The target was an SCP2 domain-containing protein from Bacillaceae, and the sequence used may represent a single domain of it.

Target sequence: MLELLRVLVEEVNTRGHLASLLTNQLTVLLRSEEEEVILKIENGQLILNQNQEERVDVVISGKNPDLNKLVLGEIKLRTASKNNEIDLKSTMRASLLLESLFILAIPKQNQFIAG

The binding site was a patch of β-strands and adjoining loops, and the binder was a nanobody (VHH).

Starting nanobody: QVQLQESGGGLVQAGGSLRLSCAASGSIGRIVYSGWYRQAPGKQRELLASINDGGKQSYADSVKDRFTISRDNAKNTVYLQINSLKPEDTAVYYCNSIIRDAGGGYDAYWGQGTQVTVSS

Predicted starting complex, target first:
């Protein structure tokens, strides 16, 4: 999960192709049995933090393989939540934003699986 | 404001069992997740078990056969039953709860930790 999120952040921050999704602040906790990561939208950029105590707007929990698929855009956030593959605590607006972010951040033809 | 208080730690012989408790107090909103973590000296903190507001449990592979998480919603208390304890289970055990606030966000709260020491 963490390495895939690093790739996502680099793609989004360097390419700027999703700048319209980053206009408002958002703080997301992604939690699996192996990892906890904070993904943050701040000042038009994505930021990753680990092991921080802070208020979050969204909580996404699941098994590490399912969170990996989510970050790669292989499964849709709201569909995975509806199917109980992940657990999602979010507003509708934030969930739509994050679904678009995860689907569009990493171009499929240029994807690499980080280990 | 929410406070988490762990209890049930201590010194135990290898092969023994403990039940850790985490009681939430204060201005408690809706608890949406609770988790148990541990940190041994010189190691990173690791997630052991979690339970969500629907009762779905998740475990780290290293402990899934020996540890059981549960929650009593009426008491705002989360438990960790830790069985067949080994010296490598020696660590400070922390509880974490994520609570929905009045503004629609989620705040994470941590207890101060309880020491578990397993003698060989």

Residues are numbered sequentially along each chain, without an antibody numbering scheme. The target's strands presented hydrophobic L29 and V59 among charged R31, E36, D87 and K89, while the surrounding loops were largely acidic, with R55 a notable exception. All structures and effects on binding described here were computed, and none was measured.

## Candidate 1: I98A

With I98A in CDR3, predicted affinity fell sharply from that of the starting nanobody. I98 had rested against target V59, and the alanine variant could not be placed reliably on the target. Trimming the side chain to a methyl group probably removed a needed hydrophobic contact.

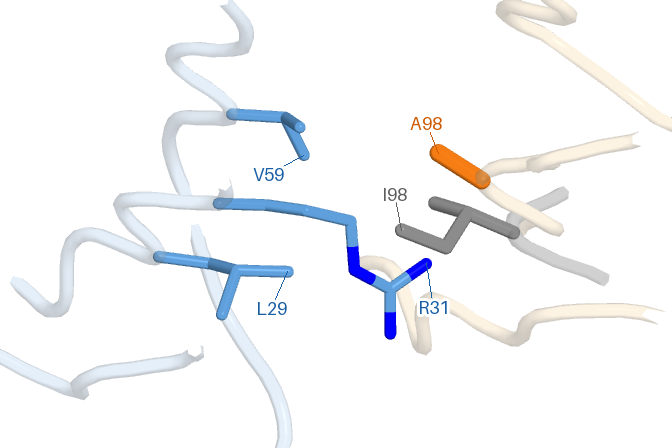
I98A, with the old side chain in gray, the new one in orange, and target L29, R31 and V59 in blue. Only one of the repeated predictions is pictured each time, with dashes for its possible hydrogen bonds; the description keeps to bonds found in a majority of the models.

## Candidate 2: I98V

The more conservative I98V also underperformed the starting design by a wide margin in silico, and it gave no trustworthy binding geometry. Valine keeps the β-branching of isoleucine but has one carbon fewer, so the contact with target V59 seemed to depend on reach as well as hydrophobicity.

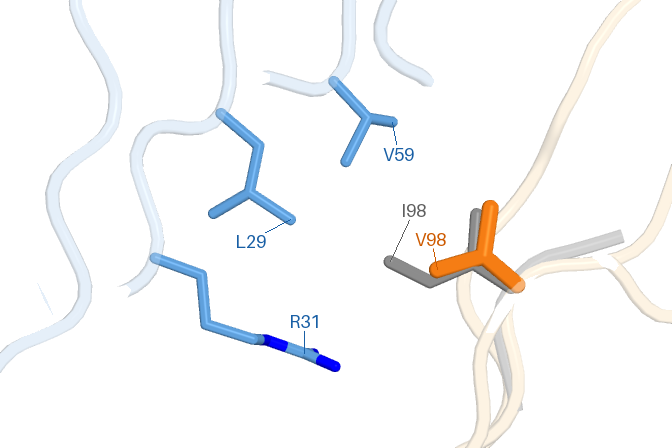
I98V laid onto the earlier design's pose, beside target L29, R31 and V59.

## Candidate 3: D107N

D107N in CDR3 improved the modelled interface and became the best design so far. Aspartate and asparagine both lay against target R55, and since the aspartate had formed no salt bridge there, none was sacrificed. Elsewhere, binder D53 no longer sat close to the like-charged target D87. That may have eased repulsion, but the contacts at position 107 itself did not explain the gain.

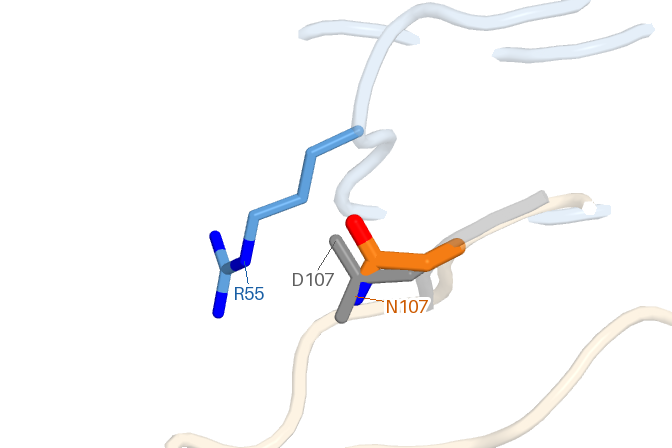
D107N next to target R55.

## Candidate 4: G105R

Predicted affinity dropped steeply when G105R was added to the D107N design. This CDR3 glycine had only grazed target R55 and V56, and with arginine the complex could not be modelled with confidence. Possible causes included added bulk, a positive charge near target R55 and lost backbone freedom.

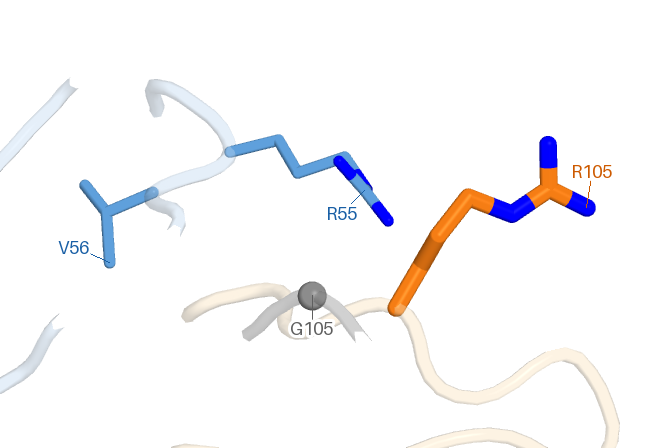
G105R superimposed on the earlier design's pose, with target R55 and V56.

## Candidate 5: G105A

G105A likewise underperformed heavily in silico, leaving the nanobody's placement uncertain. Alanine is small and neutral, so charge could not account for both results at this position. More likely, the loop needed a conformation that glycine allows, or had no room for a side chain beside target R55 and V56.

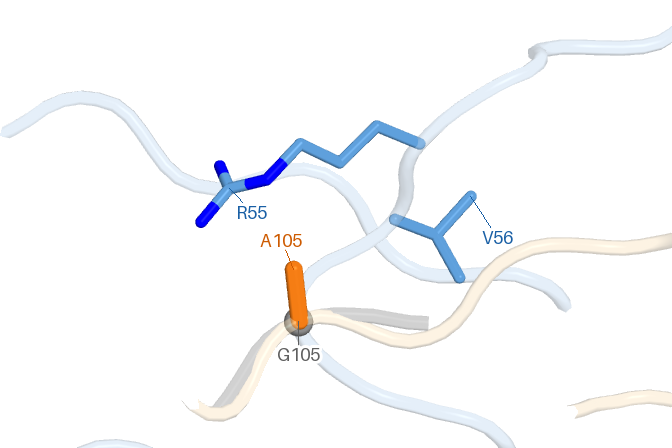
G105A beside target R55 and V56.

## Candidate 6: K56Y

The modelled interface deteriorated severely with K56Y in CDR2. The lysine had formed a hydrogen bond to the backbone of target N84, whereas the tyrosine variant had no dependable binding mode. A rigid aromatic ring was probably a poor replacement for a flexible chain reaching toward that backbone.

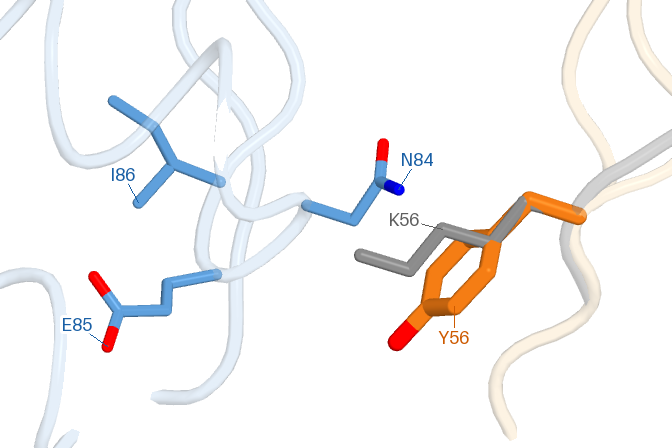
K56Y laid onto the earlier design's pose, near target N84, E85 and I86.

## Candidate 7: D101N

D101N in CDR3 caused a large fall in predicted affinity. D101 had formed a salt bridge with target R55, and no convincing complex emerged after the substitution. Asparagine has nearly the same shape as aspartate, which pointed to the negative charge as the feature that mattered.

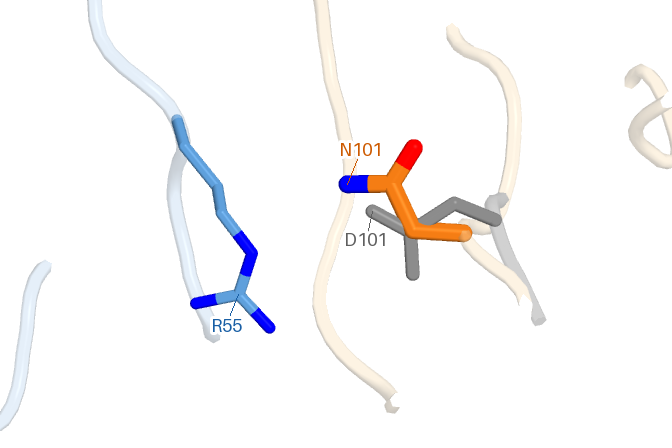
D101N alongside target R55.

## Candidate 8: A108Q

A108Q in CDR3 far outperformed the best design so far in silico and was carried forward with D107N. Alanine had only brushed target Q52. Glutamine hydrogen-bonded to target N51 and the backbone of target E53, and its own backbone paired with that of target E54. The longer polar residue appeared to fasten CDR3 along this loop.

Elsewhere, binder Y33 gained contact with target V59 and S61 and a hydrogen bond to target D87, while binder N96 lost its hydrogen bond to target R31.

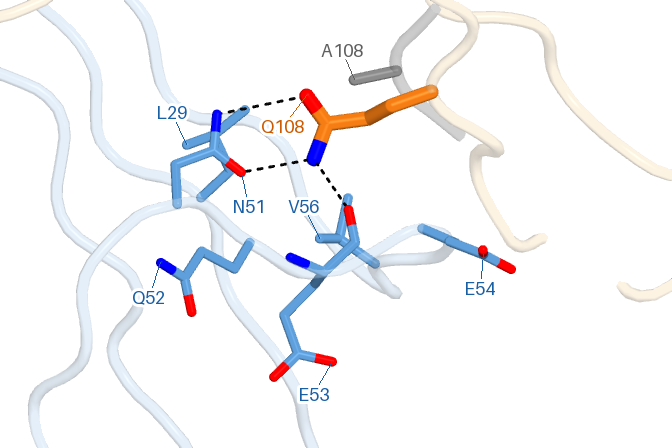
A108Q among target L29, N51, Q52, E53, E54 and V56.

## Candidate 9: D101M

On the D107N/A108Q background, D101M made the modelled interface much worse. Methionine cannot form the salt bridge that aspartate made with target R55, and the variant could not be positioned with any certainty. Even with Q108 present, the charge pair seemed necessary.

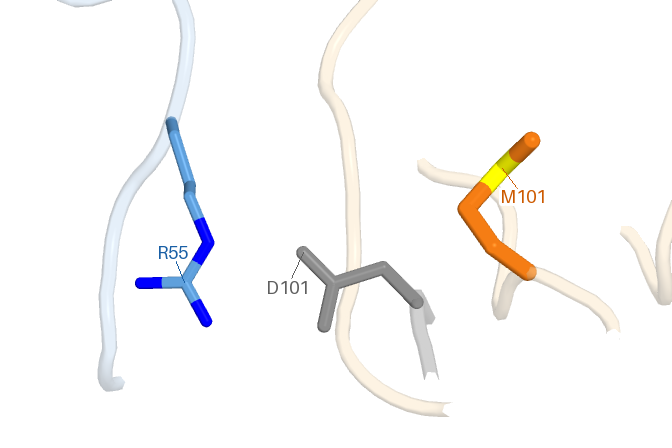
D101M overlaid on the earlier design's pose, with target R55.

## Candidate 10: N52H

Predicted affinity fell a long way with N52H in CDR2. Asparagine had hydrogen-bonded to target D87, whereas histidine merely leaned against it. Binder Y33 lost its own bond to D87 and its contacts with target V59 and S61, bonding to target R31 instead, and binder D53 again came near the like charge of target D87. The larger ring apparently disturbed the polar network around that aspartate.

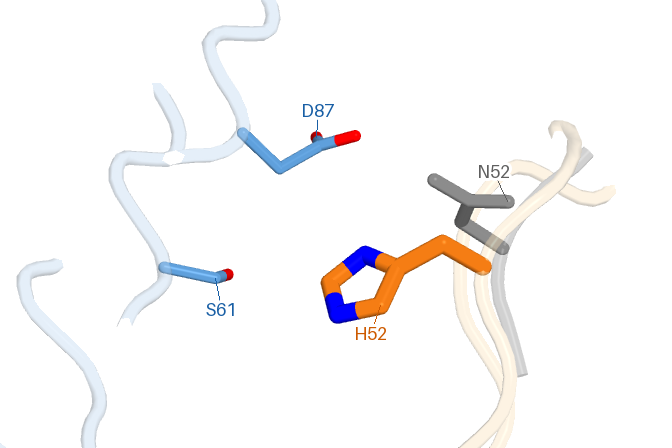
N52H beside target S61 and D87.

## Candidate 11: Y33L

Y33L in CDR1 raised predicted affinity, making Y33L/D107N/A108Q the best design so far. Tyrosine had touched target R31, V59, S61, D87 and K89 and hydrogen-bonded to D87, while leucine kept only the contact with R31. However, the backbone of binder S34 gained a hydrogen bond to target R31, and binder L47 settled against target R31 and E34. Binder Y59 lost a backbone hydrogen bond to target K63, and binder N107 eased away from target R55.

The smaller side chain may have let the nanobody sit better around R31, outweighing the contacts it gave up.

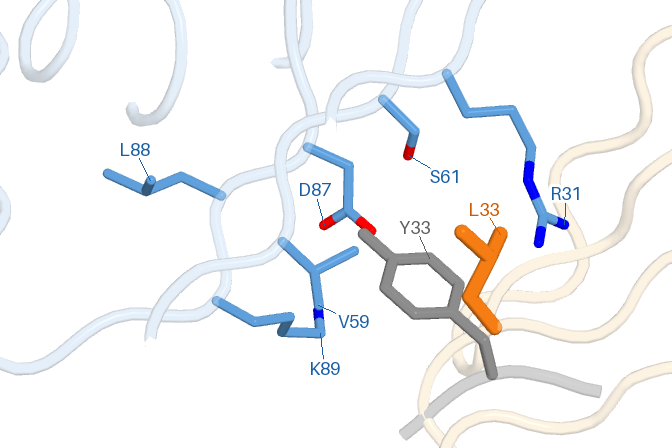
Y33L with target R31, V59, S61, D87, L88 and K89.

## Candidate 12: S50Y

S50Y in CDR2 underperformed the best design so far in silico. Serine had hydrogen-bonded to target R31. Tyrosine bonded to the backbone of target R31 and G62 and lay against target R31, S32 and S61. Meanwhile, binder S34 lost its bond to R31, and binder L47 and A60 lost contact with target E34. The ring seemed to make its contacts at its neighbours' expense.

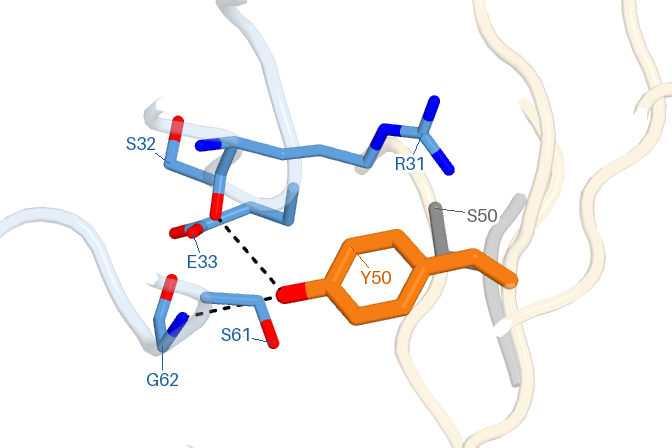
S50Y among target R31, S32, E33, S61 and G62.

## Candidate 13: N107L

N107L left predicted affinity essentially unchanged and was not kept. Leucine rested against target E54 and R55, which asparagine had only skimmed. The backbone of binder G104 gained a hydrogen bond to target R55, while binder Y37 lost its close packing with target E36. These changes may have cancelled out, or simply mattered little.

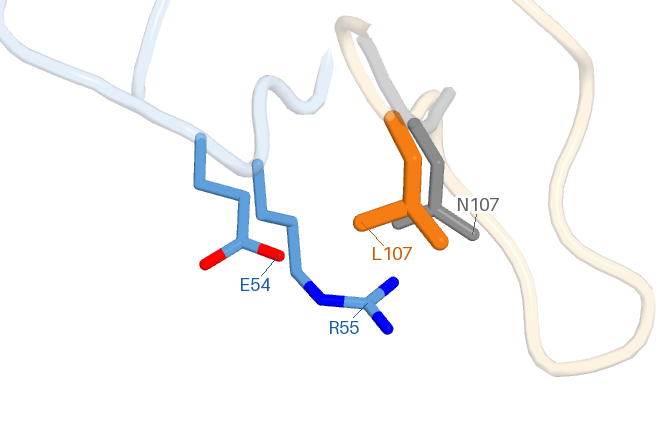
N107L next to target E54 and R55.

## Candidate 14: S58R

With S58R in CDR2, the modelled interface deteriorated greatly. Serine had made only glancing contact with target E33. Arginine formed a salt bridge with target D87, hydrogen-bonded to the backbone of target N84, E85 and I86, and lay along I86. Binder Y37, L47 and Y59 also picked up contacts with target R31, E33 and K63, respectively.

However, binder L33 and S34 lost their hold on target R31, and binder L47 left target E34. The arginine's attractive local chemistry probably drew the nanobody out of a better overall fit.

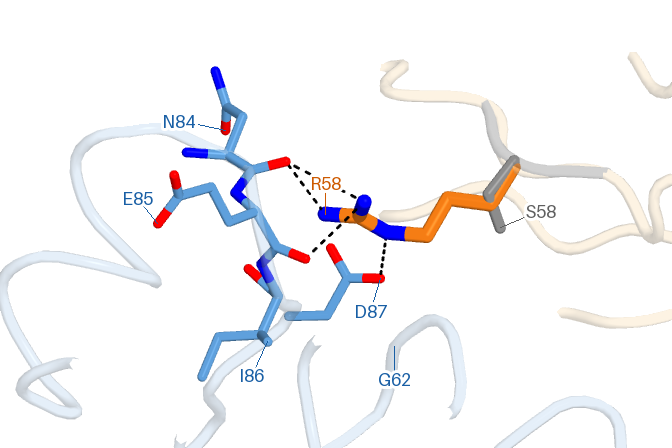
S58R with the old binder laid onto the new pose, near target G62, N84, E85, I86 and D87.

## Candidate 15: N107D

The reversion N107D performed about as well as the best design so far in silico, and asparagine was retained. Both residues made only marginal contact with target E54 and R55. The earlier advantage of asparagine therefore seemed to depend on context, having faded once Q108 and L33 were in place.

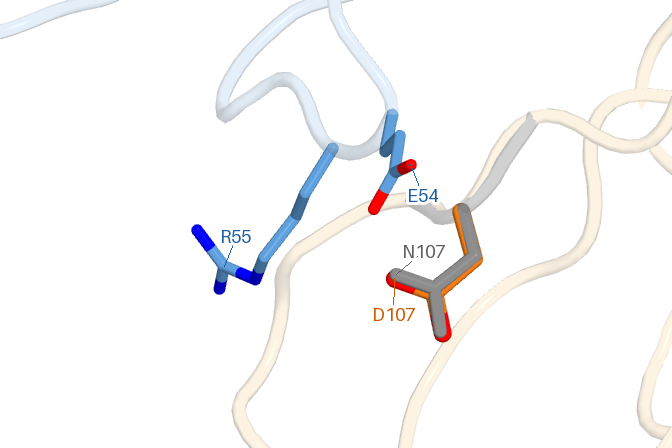
N107D beside target E54 and R55.

## Candidate 16: D101R

D101R sent predicted affinity sharply down. The new arginine still touched target R55, but the salt bridge had given way to neighbouring positive charges. Together with the asparagine and methionine variants, this suggested that the position needed an acid, with repulsion a likely extra penalty here.

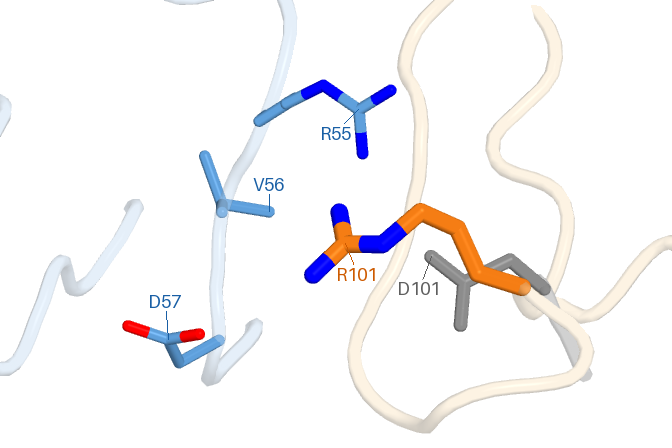
D101R with target R55, V56 and D57.

## Candidate 17: V32W

V32W in CDR1 fell far short of the best design so far in silico. Valine had sat against target K89, whose long aliphatic stem can suit a small hydrophobic partner. The tryptophan variant yielded no reliable complex, possibly because its indole ring was too large for the space.

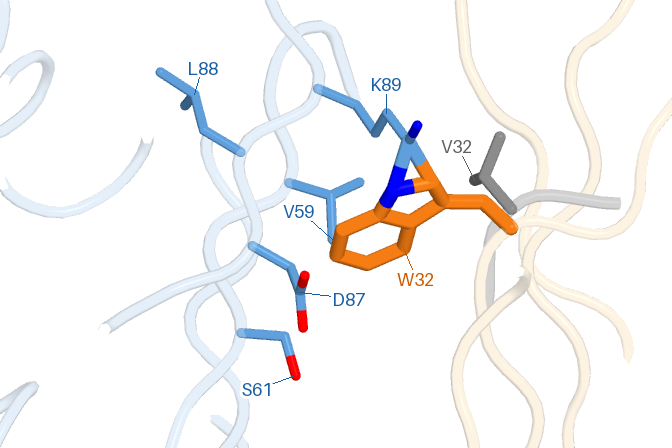
V32W near target V59, S61, D87, L88 and K89.

## Candidate 18: Q108W

The modelled interface deteriorated badly with Q108W. Tryptophan kept the backbone pairing with target E54 and pressed against target L29, E36, I38 and Q52, but gave up the hydrogen bonds to target N51 and E53. Binder I98 also lost contact with target V59. The added hydrophobic surface apparently could not make up for those losses.

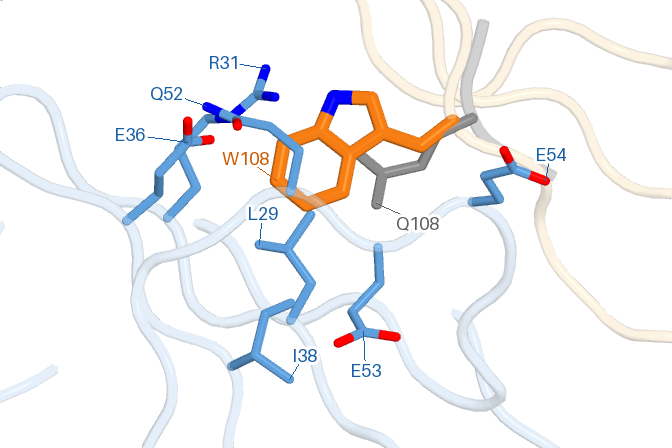
Q108W among target L29, R31, E36, I38, Q52, E53 and E54.

## The resulting design

The best design overall was Y33L/D107N/A108Q, from candidate 11. It far outperformed the starting nanobody in silico, and its interface was predicted with confidence.

Final nanobody: QVQLQESGGGLVQAGGSLRLSCAASGSIGRIVLSGWYRQAPGKQRELLASINDGGKQSYADSVKDRFTISRDNAKNTVYLQINSLKPEDTAVYYCNSIIRDAGGGYNQYWGQGTQVTVSS

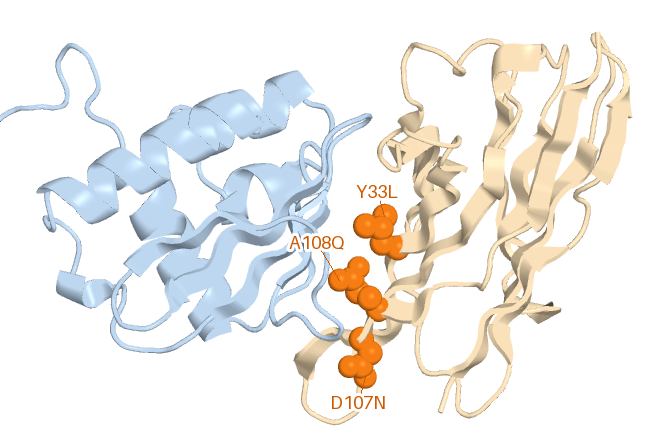
The whole final complex, with the target in pale blue, the binder in pale orange and the Y33L/D107N/A108Q side chains as orange spheres.

## What this target wants from a binder

In CDR3, the predictions favored a full-length isoleucine at 98 against target V59, an acid at 101 opposite target R55, glycine at 105, and glutamine at 108 to hydrogen-bond along the target loop from N51 to E54. Binder Y106 paired with the backbone of target V56 and touched target D57, V59 and K89, although it was never varied. Position 107 was tolerant in the final background, where asparagine, aspartate and leucine fared alike.

Around target R31, the models preferred compact binder residues, with leucine at 33 and serine at 50. Binder S34, Y37, L47 and N96, whose hydrogen bond was back in the final model, also met that arginine but were not tested. Toward target N84, D87 and K89, the favored partners were lysine at 56, asparagine at 52 and valine at 32, respectively, with binder D53 adding a salt bridge to K89.

The predictions argued against shortening binder I98, removing or reversing the charge of D101, giving G105 a side chain, or placing aromatic rings at 32, 50, 52, 56 or 108 or arginine at 58. Larger side chains often made new contacts while displacing existing ones, so the models favored residues that preserved the fit of the whole interface.